The binding site on this TIGR04540 family protein from Bacillales poses a mixed chemical problem. Its helices and a short loop place aromatic and aliphatic side chains beside both acidic and basic ones, so a binder must cover nonpolar surface while accommodating charges of either sign.

Target sequence: MQVKMFYRTQREVGIIINQIVDAYWDEEICEKGLINQITRLYTNNKDRIYKGNEFTTVLKQQCGKRRLEVVERIINMQQTKQSIHK

Starting nanobody sequence: EVQLVESGGGLVQPGGSLRLSCAASGSIFSIADQAWYRQAPGKGRELVAGIDYRGSTNYADSVKGRFTISRDNAKNTLYLQMNSLRPEDTAVYYCAFSLGGGLFGGGLAYWGQGTLVTVSS

Backbone model:
């Protein structure tokens, strides 16, 4: 699966998120690949993924709750403040 | 690759206790939903206890007050403390992980090979 470093729109990012998560659920990529690609996508496209503390409205509508929960868990794991302890 | 290995099963008398362990490899332990399932001979697999990635637990009615699910993220190990065991608890016990919905629908789940628990006088 090829993931670009940057995307122009929130819709484009949403399409890629769906492809990555669906590929994981279909066993086309492993958990390491899922984590790596979501982390890379987030790092380079933060403003298209989050507005403040929430996913953008476009992503909420396009990806759905179940896919975005996977994305949120991975992003939170990469942040050192709260993902593992409490 | 995620691998799950259960241990701690065995033969125990009614009223006894056992503690099951599920050792997990891989990097997703702390962000996965996790559960114990069991399957008695000739019956379907049923949920026993679950713990979601935030730490929220749920239990089958038949084990509430007797079984406790817990985990140690530093050791990548899931536990099931089973107290006041009954013959009806006899089954092969499986641990299961999912990242995003696989334990409750639509997604990938990882399963161990199981550990046998026999409760008999």
């Amino acid at each position: 699966m090829q993931v670009k470093m940057f995307y122009r729109t929130q819709r484009e990012v949403g399409i890629i998120i769906n492809q990555i998560v669906d590929a994981y659920w279909d066993e086309e990529i492993c958990e390491k690949g899922l984590i790596n690609q979501i982390t890379r996508l987030y790092t380079n496209n933060k403003d298209r993924i989050y507005k403040g503390n929430e996913f953008t409205t476009v992503l909420k509508q396009q990806c759905g709750k179940r896919r975005l929960e996977v994305v949120e868990r991975i992003i939170n794991m990469q942040q050192t403040k709260q993902s593992i302890h409490k | 690759e995620v691998q799950l290995v259960e241990s701690g099963g065995g033969l125990v008398q009614p009223g006894g206790s056992l503690r099951l362990s599920c050792a997990a490899s891989g990097s997703i332990f702390s962000i996965a939903d996790q559960a114990w399932y069991r399957q008695a001979p000739g019956k379907g697999r049923e949920l026993v206890a679950g713990i979601d990635y935030r730490g929220s637990t749920n239990y089958a009615d038949s084990v509430k007050g007797r079984f406790t699910i817990s985990r140690d993220n530093a050791k990548n190990t899931l536990y099931l403390q089973m107290n006041s065991l009954r013959p009806e608890d006899t089954a092969v016990y499986y641990c299961a992980f999912s990242l995003g919905g696989g334990l409750f629908g639509g997604g990938l789940a990882y399963w161990g090979q199981g550990t046998l628990v026999t409760v008999s006088s």

Numbering runs sequentially along each chain and follows no antibody scheme. All structures and changes in binding come from computation, with none measured. Each mutant is compared with the template, the best design up to that point, which is initially the starting nanobody.

## Mutant 1: I31L

I31L alters a CDR1 residue that lies against target R73 and M77 and hydrogen-bonds to R73 through its backbone. The mutant is predicted to bind worse. Leucine keeps these contacts and also reaches target I35 and I74, so the contacts do not explain the loss.

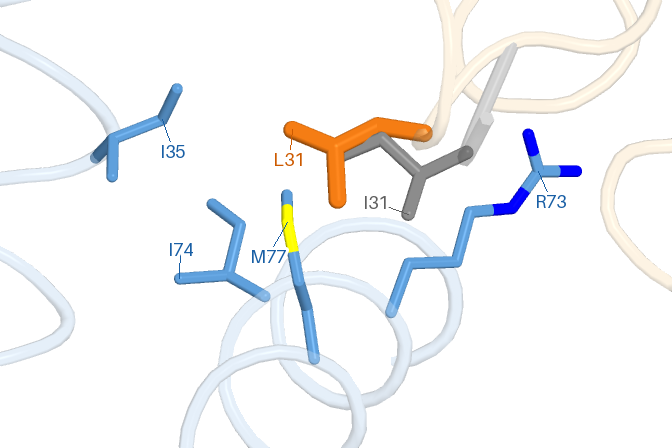
I31L near target I35, R73, I74 and M77, with the old side chain gray, the new one orange and target residues blue. Dashes in these pictures mark polar contacts in a single prediction; only those that persist from model to model count as bonds in the text.

## Mutant 2: G100F

G100F replaces a CDR3 glycine that only grazes target W25, V70 and R73. It is expected to be a much weaker binder. No reliable binding geometry emerges, possibly because the loop needs glycine's small size or flexibility here.

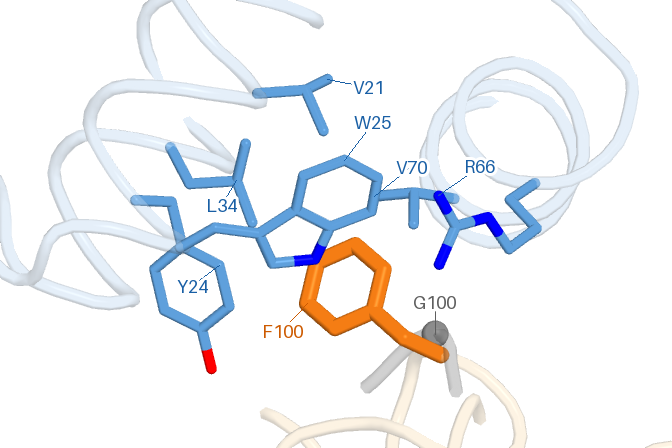
G100F with target residues including Y24, W25, R66 and V70.

## Mutant 3: L99Y

In CDR3, L99Y changes the leucine resting on target Y24 and V70. The replacement is predicted to destabilize the complex severely. The mutant cannot be placed with confidence; a rigid phenol may not fit this nonpolar patch.

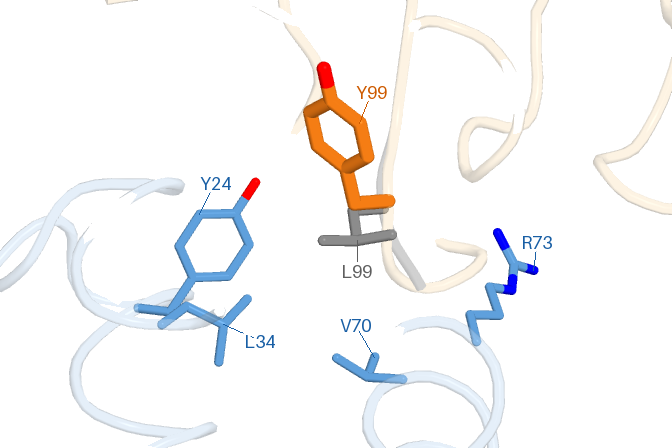
L99Y, overlaid on the template's pose, with target Y24, L34, V70 and R73.

## Mutant 4: Y53L

Y53L removes the CDR2 ring that lies against target R73. A weaker binder is expected. Leucine still touches R73 but cannot offer the cation–π attraction that an aromatic ring may provide.

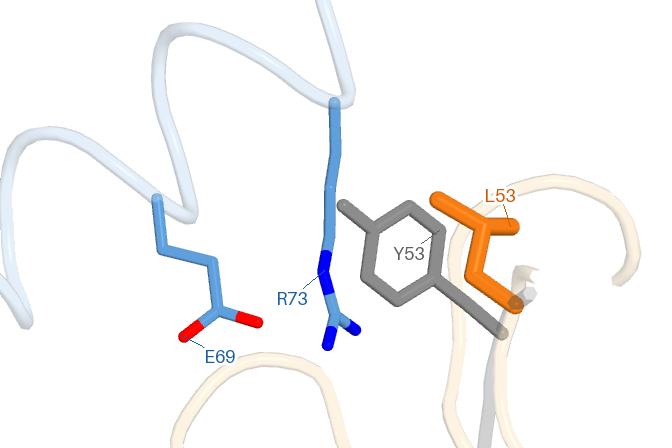
Y53L beside target E69 and R73.

## Mutant 5: L108R

L108R replaces a CDR3 leucine in contact with target Y24 and E27. This mutant is predicted to bind better and becomes the template. Arginine retains both contacts, adds W25 and hydrogen-bonds to the backbone of target Y24 and I29, while binder L99 gains a backbone hydrogen bond to W25. Arginine's long stem probably covers the aromatic surface while its guanidinium reaches backbone carbonyls.

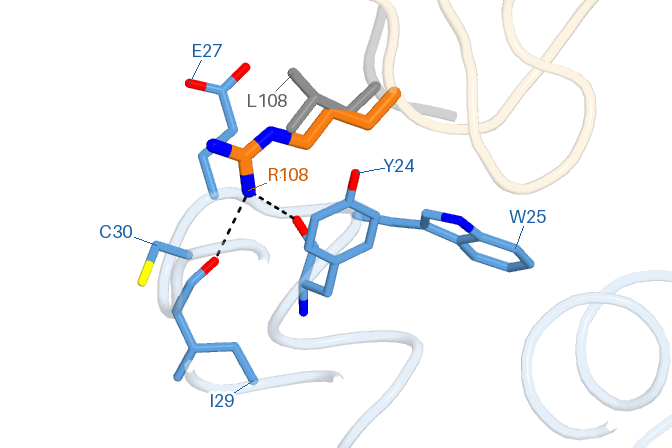
L108R with target Y24, W25, E27, I29 and C30.

## Mutant 6: G100M

G100M alters the glycine whose backbone, in the new template, hydrogen-bonds to target R66. The prediction is for worse binding. Methionine touches target E69 instead, binder R108 loses W25, and the backbone bond of binder L99 moves from W25 to R73. Even a flexible side chain seems to displace the loop.

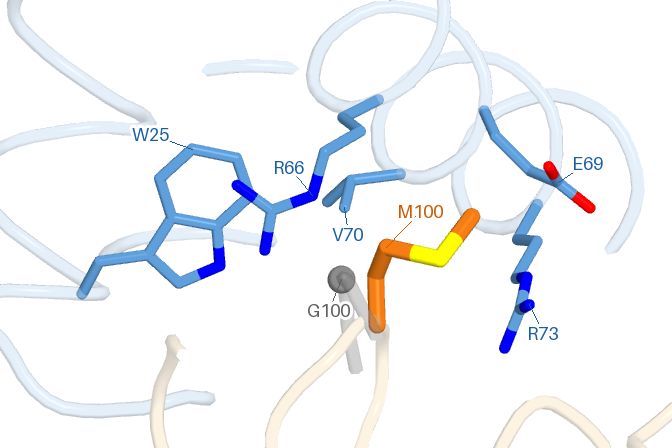
G100M with target W25, R66, E69, V70 and R73.

## Mutant 7: I28T

I28T makes a CDR1 residue touching target E31 smaller and polar. It is expected to be a weaker binder. Threonine hydrogen-bonds to E31 and reaches target I35, but binder V2 leaves E31, and the backbone bonds from binder L99 to W25 and G100 to R66 disappear. These losses may outweigh the local gain.

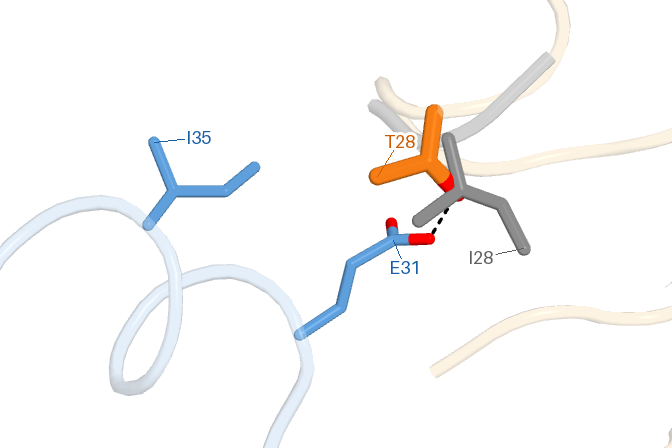
I28T beside target E31 and I35.

## Mutant 8: R108Y

R108Y replaces the arginine that touches target Y24, W25 and E27 and bonds to the backbone of Y24 and I29. A large destabilization of the complex is predicted. Tyrosine keeps only the Y24 and E27 contacts, and binder L99 loses its W25 bond. The ring apparently cannot reproduce arginine's hydrogen bonding.

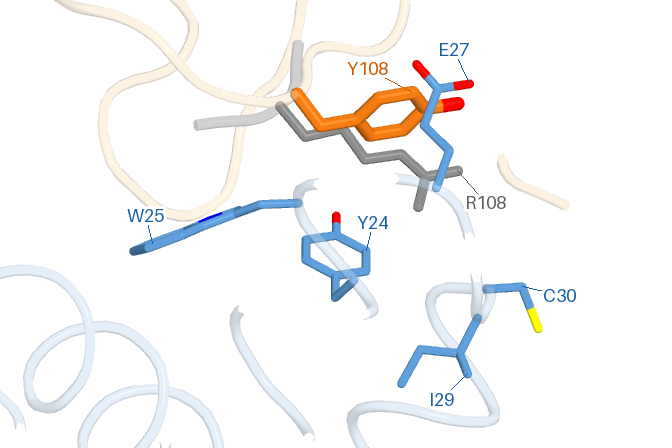
R108Y with target Y24, W25, E27, I29 and C30.

## Mutant 9: G107K

G107K adds a charged side chain to a CDR3 position that only brushes target W25 and R66. Predicted binding is essentially unchanged, and the template keeps glycine. Lysine lies against both residues, but the gain may be offset by repulsion from R66 and loss of the backbone bonds of binder L99 and G100.

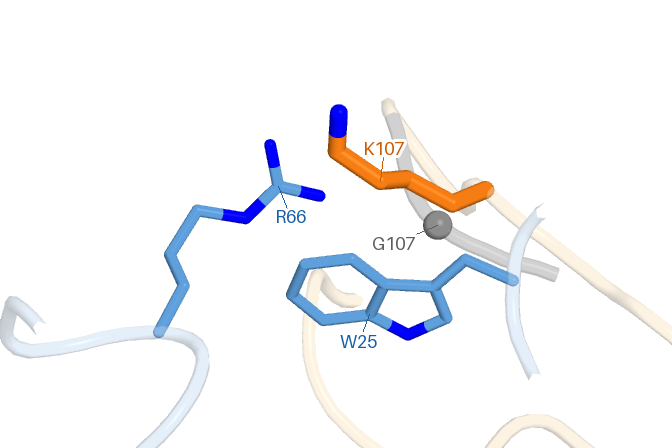
G107K beside target W25 and R66.

## Mutant 10: R108Q

R108Q substitutes a neutral amide for the arginine bonded to the target backbone at Y24 and I29. The mutant is predicted to bind far worse. Glutamine touches Y24 and E27 but misses W25 and the backbone bonds, suggesting that polarity is insufficient without arginine's reach or charge.

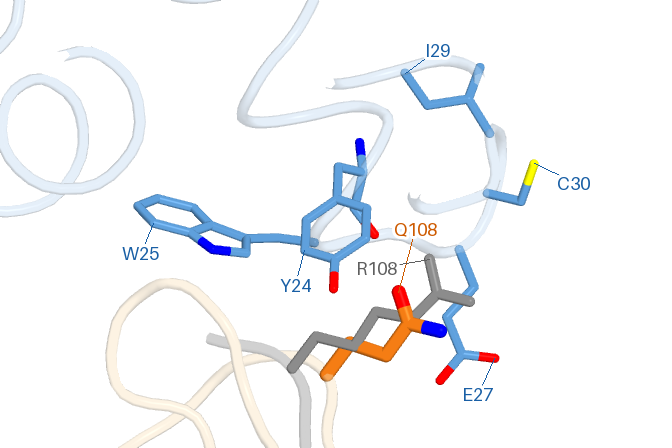
R108Q with target Y24, W25, E27, I29 and C30.

## Mutant 11: R108P

R108P puts a compact ring in place of the arginine spanning target Y24, W25, E27 and I29. This is expected to give a weaker binder. Proline still touches Y24, W25 and E27, but arginine's hydrogen bonds and the bond from binder L99 to W25 are gone. Covering this surface is evidently not enough.

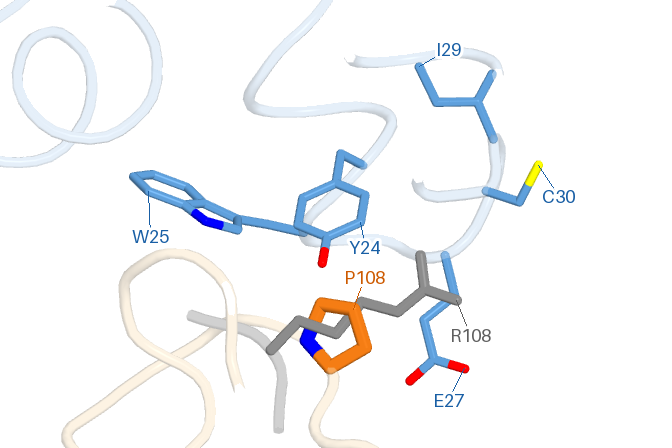
R108P with target Y24, W25, E27, I29 and C30.

## Mutant 12: Y53F

Y53F removes the hydroxyl from the ring against target R73. The mutant is predicted to bind about as well as the template and is not carried forward. Phenylalanine keeps the R73 contact, although binder I28 leaves target E31. Together with Y53L, this suggests that the ring matters more than its hydroxyl.

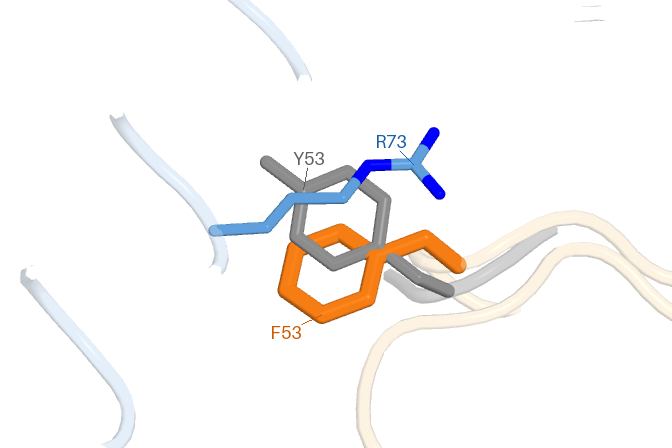
Y53F beside target R73.

## Mutant 13: I31Y

I31Y enlarges the residue lying against target R73 and M77. The complex is predicted to be destabilized. Tyrosine keeps M77 and the backbone bond to R73 but no longer lies against R73. Binder L99 switches its backbone bond from W25 to R73, G100 loses R66, and Y110 gains a bond to target E31. Isoleucine's shape may seat the binder better than tyrosine or leucine does.

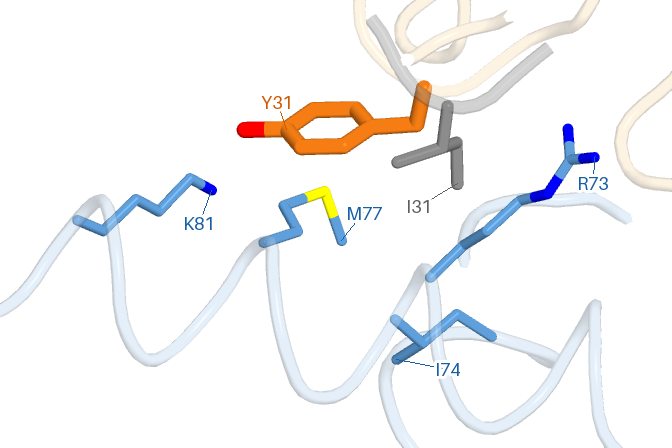
I31Y with target R73, I74, M77 and K81.

## Mutant 14: G26N

G26N changes a CDR1 glycine in marginal contact with target E31. Worse binding is predicted. Asparagine makes no persistent target contact; the contacts offer little explanation, though the loop may favor glycine's backbone freedom.

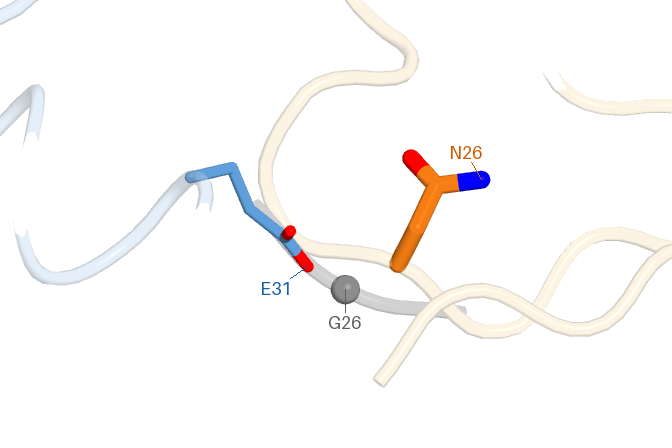
G26N near target E31.

## Mutant 15: L99V

L99V shortens the residue that rests on target Y24 and V70 and bonds to W25 through its backbone. The replacement is predicted to stabilize the complex and joins L108R in the template. Valine preserves these interactions, and binder I31 now also touches target I35 and I74. The smaller side chain may let CDR1 settle closer.

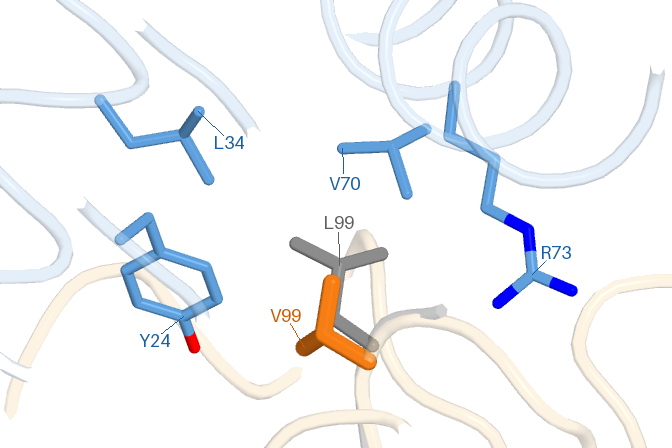
L99V with target Y24, L34, V70 and R73.

## Mutant 16: R108L

R108L restores the original leucine in place of the arginine bonded to the backbone of target Y24 and I29. The reversion is expected to be a weaker binder. Only the Y24 and E27 contacts remain, and binder I31 loses target I74. Arginine's advantage thus appears to persist alongside V99.

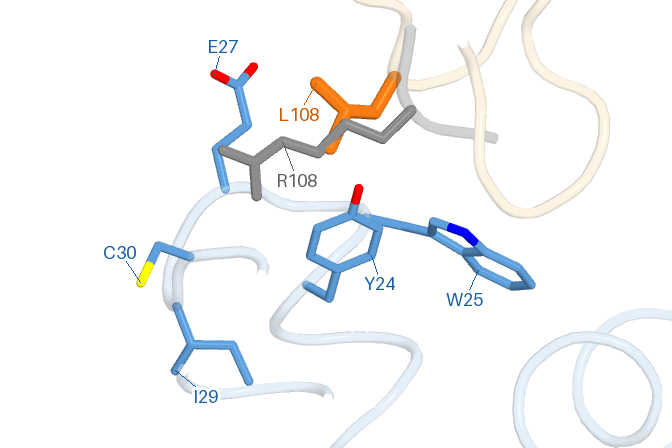
R108L with target Y24, W25, E27, I29 and C30.

## Mutant 17: V99E

V99E introduces a charge where valine meets target Y24 and V70. The mutant is predicted to bind much worse. Its position on the target is unresolved, plausibly because burying a carboxylate against nonpolar surface is costly.

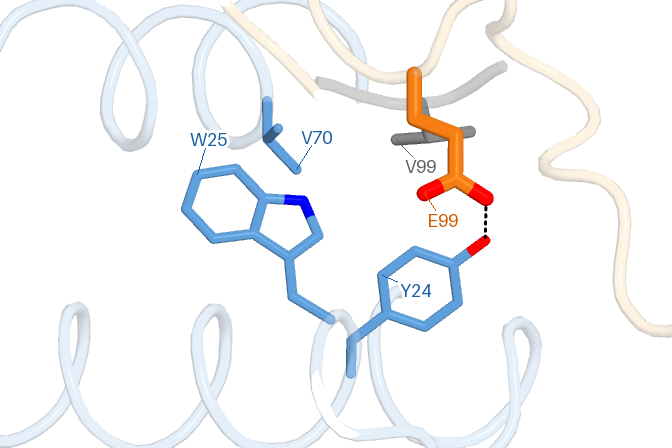
V99E with target Y24, W25 and V70.

## Mutant 18: A32G

A32G removes the methyl from a CDR1 residue that only skims target R73. It is predicted to destabilize the complex. Glycine remains equally peripheral, but binder I31 loses target M77, so alanine may help hold its neighbor in position.

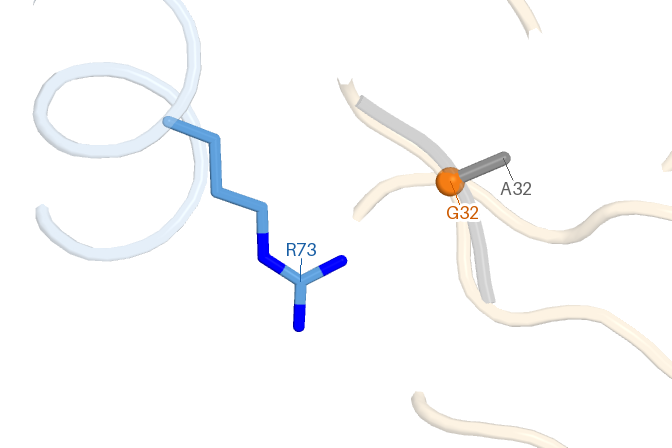
A32G near target R73.

## Mutant 19: S30T

S30T adds a methyl to a CDR1 serine touching target M77. No appreciable change in binding is predicted, and serine stays. Threonine makes only faint contact with M77, suggesting that this contact contributes little.

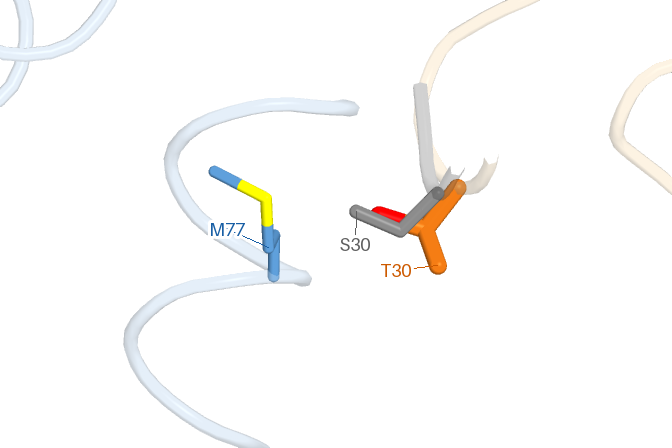
S30T near target M77.

## The resulting design

The best design carries L99V/L108R and is expected to be a much stronger binder than the starting nanobody, although confidence in its modelled interface is only moderate.

Final sequence: EVQLVESGGGLVQPGGSLRLSCAASGSIFSIADQAWYRQAPGKGRELVAGIDYRGSTNYADSVKGRFTISRDNAKNTLYLQMNSLRPEDTAVYYCAFSVGGGLFGGGRAYWGQGTLVTVSS

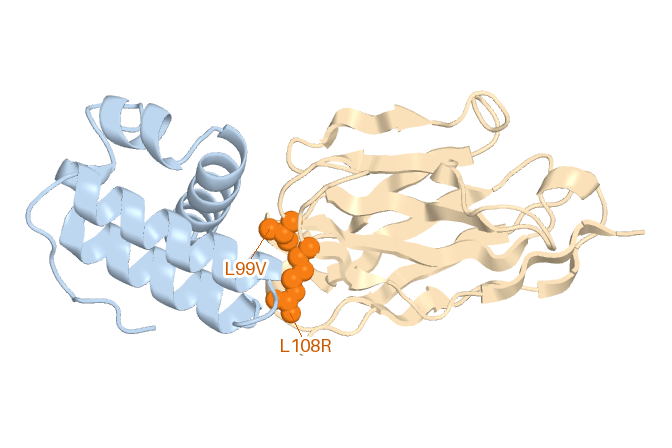
The final complex, with the target pale blue, the binder pale orange and the side chains of L99V/L108R as orange spheres.

## What the target asks of a binder

In CDR3, the predictions favor arginine at 108, covering target Y24, W25 and E27 while hydrogen-bonding to the backbone of Y24 and I29. They favor a small nonpolar residue at 99 against target Y24 and V70, with valine ahead of leucine, and glycine at 100.

Around target R73, they favor an aromatic ring at binder position 53, isoleucine at 31 and alanine at 32. Near target E31, they favor keeping binder I28 and G26. The salt bridge from binder D33 to R73 and the hydrogen bond from binder Y110 to Y24 are present in both the starting and final models, but neither residue is varied. Binder positions 30 and 107 tolerate the replacements tried.

The predictions argue against a bulky ring or negative charge at 99, large side chains at 100, and exchanging R108 for leucine, tyrosine, glutamine or proline. They also caution against judging a replacement by its own new contacts, which can come at the expense of hydrogen bonds elsewhere in the interface.